User: The target is a DUF447 domain-containing protein from candidate division MSBL1.

Target sequence: MTILQKIGLDSKSPAETILTTYNQNETPHMSAIGIQTVNEDKIKMKLYTGTKTLQNIQNKKAATINIVNNAVFLSKQGLPEIFSRKIKSSDFAKAKNVNSPYLKQADAIIEFKVEKTIEKTVSDRIGKSNITEVIGSVKNMEVKNSYPHPFKRAEFYLIESAILATKAIESKKRQKEKLAHEYVEKIEIFKNKCEKIAPESRELKTISEILDYFE

Starting minibinder: SRKGKEPLNRDEKNDQIEKYFELSDEIEDLLEELLKEHPEKKKDIEKIKKAISEFKDVFYHNPYLIADDFREYIKKKAKDVDPEIEDIVNEVLN

Reply: All structures and effects of swaps here are inferred from predictions, not measured.

User: What does R10K+D29Q do to the binder?

Reply: R10 starts out salt-bridged to target D107 and resting against H149, while binder D29 pairs with target K88. Computed binding goes down, so the starting design remains the parent sequence. The mutant has no reliable placement, and the two swaps' effects can't be separated here.

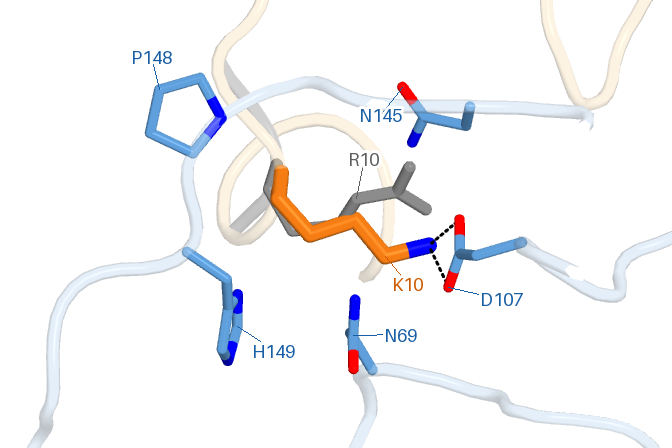
R10K is shown with the old side chain gray, the new one orange, and target residues, including N69, D107 and H149, blue. Here and below, any dashes link polar atoms that lie close in one sampled model; some don't hold up in repeat predictions, and the text doesn't count them.

User: What about K56E?

Reply: K56 hydrogen-bonds to target S90 and pairs with D91, close to the target's positive R85. Computed binding holds level, and K56 stays. E56 touches S90 and D91, probably trading one charge repulsion for another, while binder E32 gains a salt bridge to target K86.

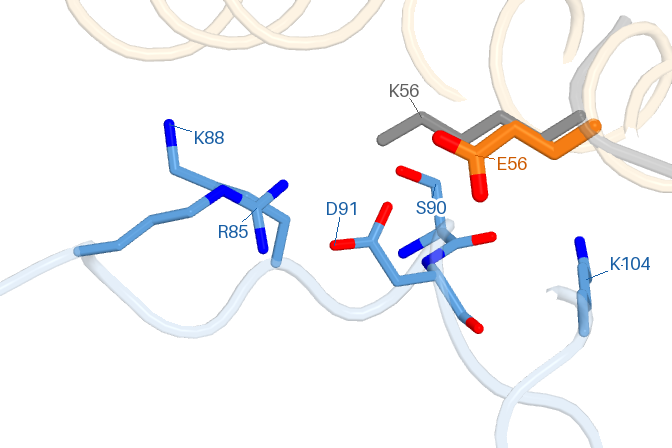
K56E appears beside target R85, S90 and D91.

User: And R10K alone?

Reply: This again replaces the arginine contacting target D107 and H149. Computed binding goes up, and the mutant becomes the parent sequence. K10 keeps both partners and adds target N69, so the slimmer cation may fit better. That points to D29Q as the likely liability in the earlier pair.

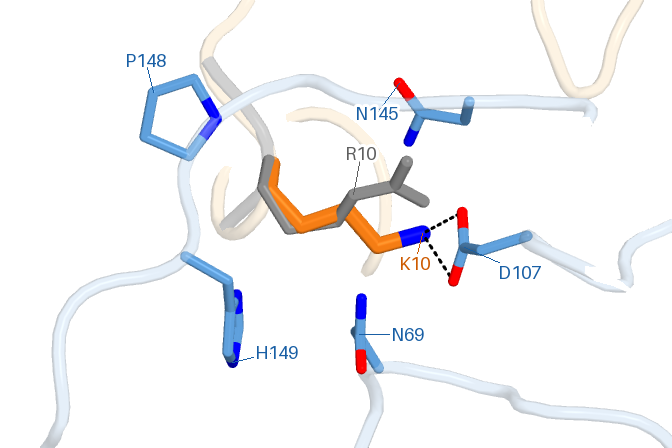
R10K is drawn with target N69, D107 and H149.

User: How does I17V+E18R fare?

Reply: I17 grazes target Q105, and E18 forms salt bridges with target K76 and R202. Computed binding goes down sharply, and neither swap is kept. No dependable pose emerges, but an arginine facing two positive residues would plausibly be repelled.

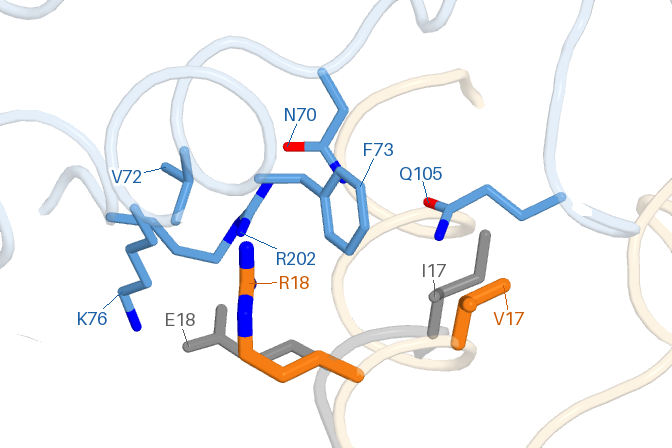
I17V+E18R is laid onto the parent sequence's pose near target K76, Q105 and R202.

User: What happens with E18Y+H61D?

Reply: E18 holds those same bridges, while the binder's loop residue H61 hydrogen-bonds to the target backbone at K104 and A106 and touches K144. There is a steep fall in computed binding, so the parent sequence stands. The mutant's placement is uncertain, and losing either set of contacts could be responsible.

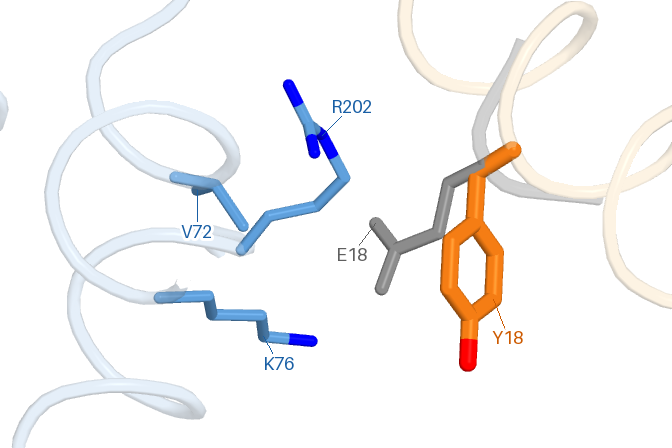
E18Y is overlaid on the earlier pose beside target V72, K76 and R202.

User: And E18R by itself?

Reply: Only the glutamate bridging target K76 and R202 changes. Computed binding goes far down, and E18 stays. Although there is no trustworthy pose to inspect, this swap suffices for a large loss, suggesting that the positive patch needs an acidic partner.

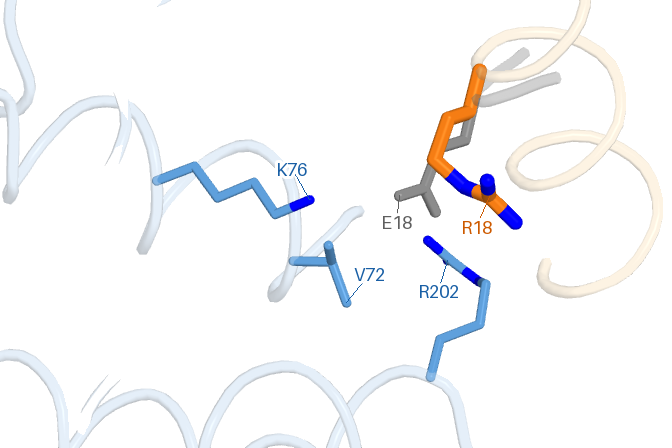
E18R is superimposed on the earlier pose with target V72, K76 and R202.

User: What does F21Q do?

Reply: F21, on the binder's first helix, lies against target F73, R85 and Q105. Computed binding goes up, and F21Q joins the parent sequence. Q21 only brushes those residues and target D91, but binder Y60 gains a hydrogen bond to D91, and binder K10 reaches target Y147. This largely polar patch may suit an amide better than a ring.

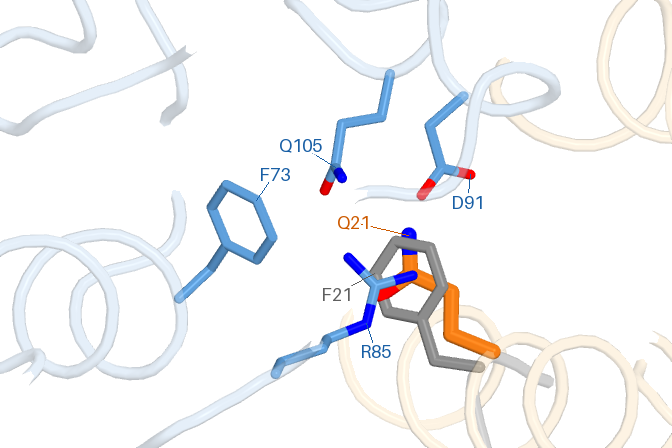
F21Q is shown among target F73, R85, D91 and Q105.

User: How about N14Y+D25E?

Reply: N14 hydrogen-bonds to the backbone of target N69 and touches N70; binder D25 pairs with target R85 and leans on K88. Computed binding drops a long way, and both swaps are discarded. With no credible pose, either the bulky ring or the longer acid could be at fault.

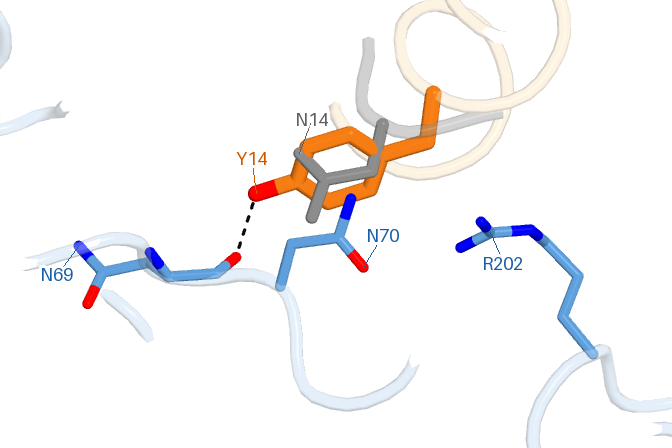
N14Y appears with target N69, N70 and R202.

User: What about N14L?

Reply: This replaces the same asparagine, beside target N69 and N70. Computed binding is about the same, so the parent sequence keeps N14. Leucine loses the hydrogen bond but rests against target N70 and R202, perhaps an even trade.

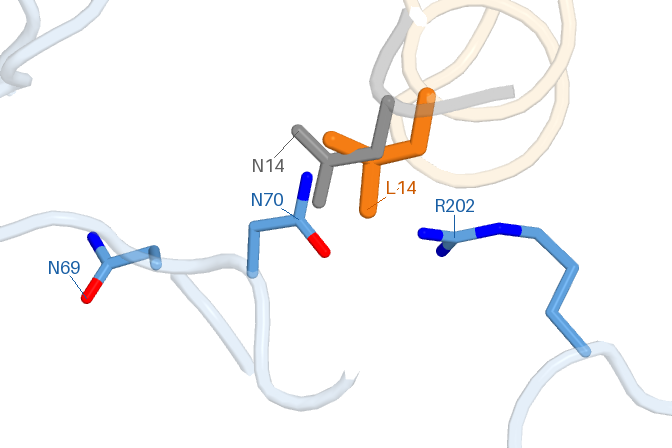
N14L is drawn beside target N69, N70 and R202.

User: And D11Y?

Reply: D11 forms a salt bridge with target K152, though it sits near the target's acidic E155. Computed binding goes down, and D11 is retained. Tyrosine hydrogen-bonds to target H149, E155 and the P150 backbone, yet these additions apparently don't make up for the lost charge pair.

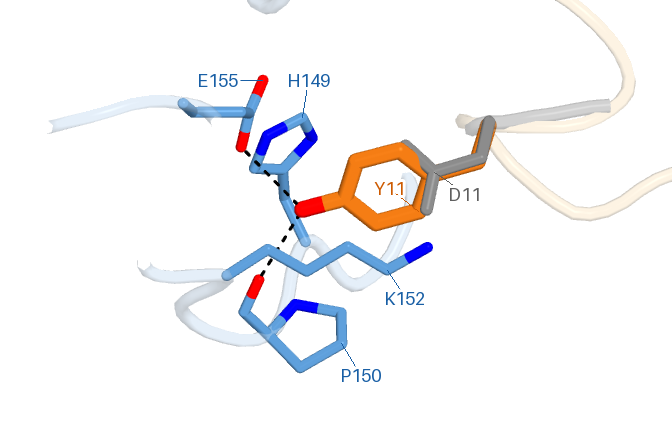
D11Y is shown with target H149, P150, K152 and E155.

User: What comes of D29E?

Reply: D29 is the acid paired with target K88. With this swap computed binding goes down, so it is left out. E29 keeps the bridge and also lies against K88, so the contacts don't explain the loss. Together with D29Q, it hints that a short side chain fits best.

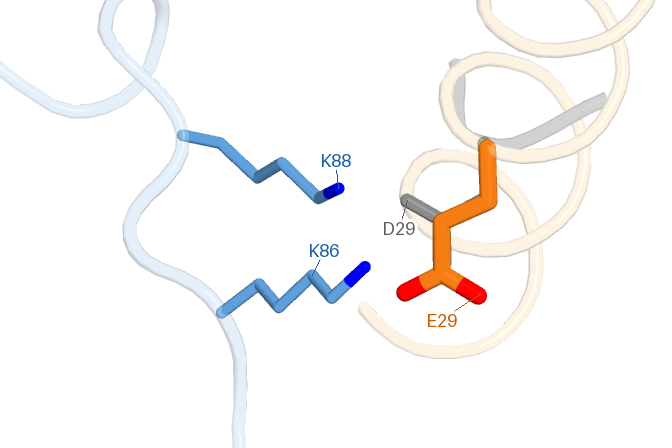
D29E appears near target K86 and K88.

User: How does N14L+Y20L fare?

Reply: N14 contacts target N69 and N70, whereas Y20, on the same binder helix, has no lasting target partner. Computed binding goes up substantially, making this mutant the parent sequence. L14 touches N70, and L20 stays off the interface. Since N14L alone is neutral, Y20L seems to matter, by itself or together with L14. It might alter how the binder's helices settle, but the contacts don't reveal the cause.

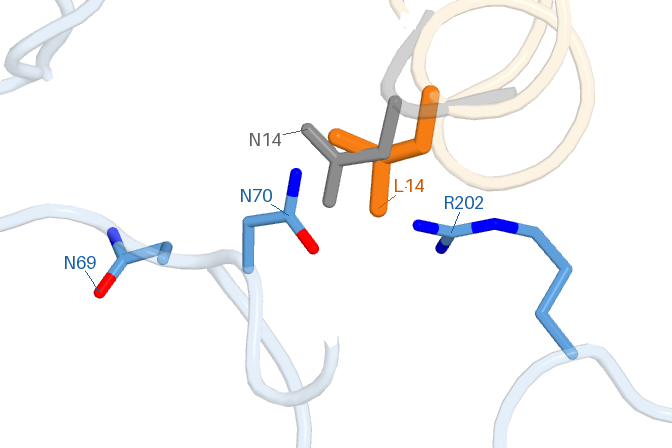
N14L is pictured with target N69, N70 and R202.

User: What about L14F?

Reply: L14 now rests against target N70. Computed binding hardly moves, and leucine stays. F14 also reaches target R202, as does binder D15, while binder K10 loses its close fit against target N69. There seems to be room for a ring, with no net benefit.

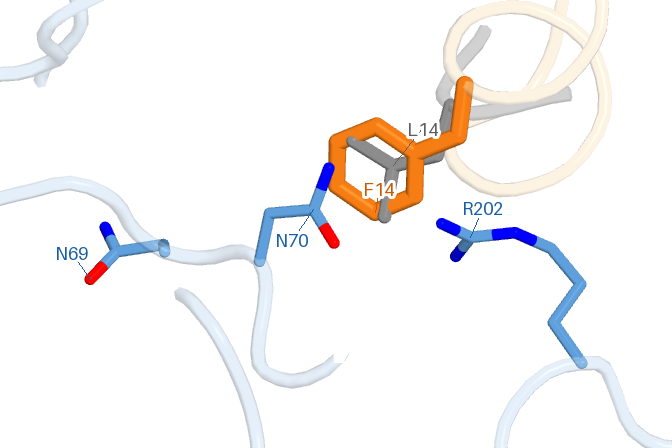
L14F is shown beside target N69, N70 and R202.

User: And E37K?

Reply: E37, on the binder's first helix, makes no consistent target contact. Computed binding is essentially unchanged, as the parent sequence remains. K37 finds no partner either, probably why the charge reversal is tolerated.

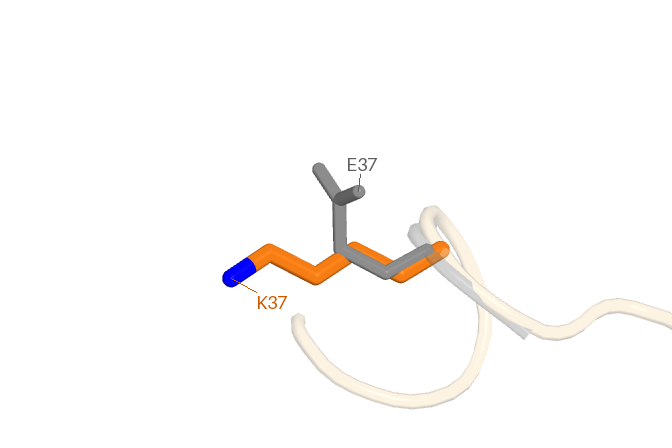
E37K appears with no target residue close enough to draw.

User: What does L30K do?

Reply: L30 also sits on that helix without engaging the target. The mutant roughly matches the parent sequence in computed binding and isn't adopted. K30 likewise stays clear, so its charge presumably has little to act on.

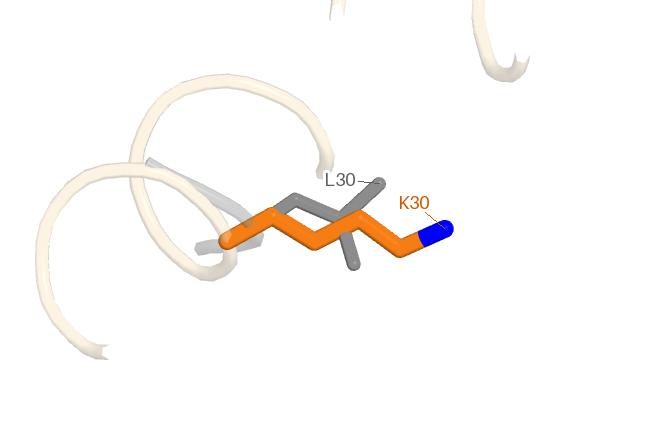
L30K is shown without any target residue in drawing range.

User: And L30K+E86R?

Reply: Neither L30 nor E86, on the binder's fourth helix, has a regular target partner. Computed binding stays level, and neither swap is carried forward. Both new side chains remain outside the interface, which likely explains it.

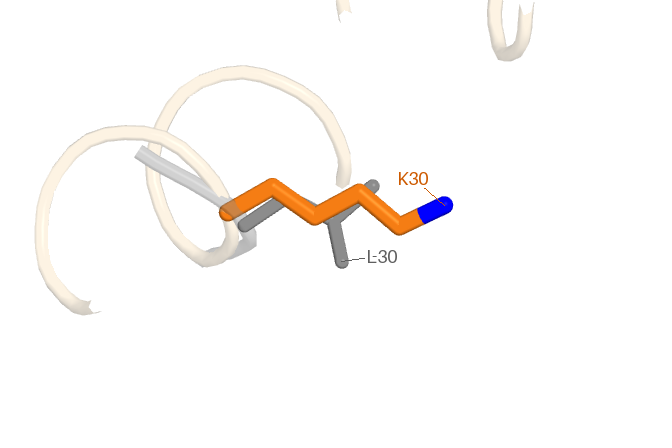
L30K is pictured with no target residue near enough to include.

User: How about K49F?

Reply: K49, on the binder's second helix, has no persistent contact with the target. No clear shift in computed binding follows, so K49 stays. The ring gains no contact, suggesting that added hydrophobic surface does little here.

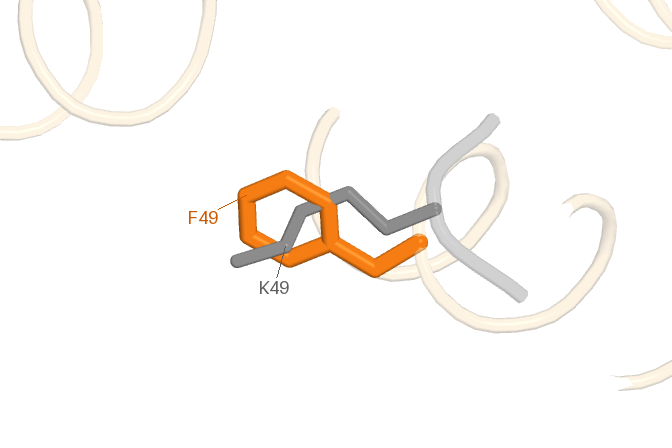
K49F is drawn with no target residue nearby.

User: Which design comes out best overall?

Reply: It is R10K+N14L+Y20L+F21Q, whose computed binding is far above the start's and whose interface is confidently predicted.

Final sequence: SRKGKEPLNKDEKLDQIEKLQELSDEIEDLLEELLKEHPEKKKDIEKIKKAISEFKDVFYHNPYLIADDFREYIKKKAKDVDPEIEDIVNEVLN

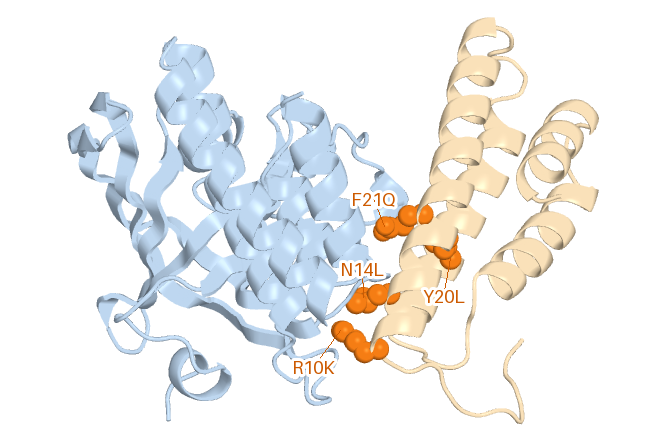
The whole final complex shows the target in pale blue and the binder in pale orange, with side chains that differ from the start as orange spheres.

User: What does this target want from a binder?

Reply: The predictions favor acids along the binder's first helix, facing the target's positive residues: E18 for target K76 and R202, D11 for target K152, D25 for target R85, and D29 for target K88. The evidence is strongest for E18, while D25 is never changed alone.

They also favor lysine over arginine at binder position 10, glutamine over phenylalanine at 21, and leucines at 14 and 20 together, although phenylalanine serves about as well at 14. Binder S53, K56, D57, Y60 and H61 supply further, largely polar contacts around target S90, D91 and K104 to A106, though their individual importance is mostly untested and position 56 tolerates a charge reversal.

The predictions argue against a positive charge at binder position 18, tyrosine in place of D11, and lengthening D29. The swaps at 30, 37, 49 and 86 offer no computed gain, and extra contacts alone are no assurance of better predicted binding.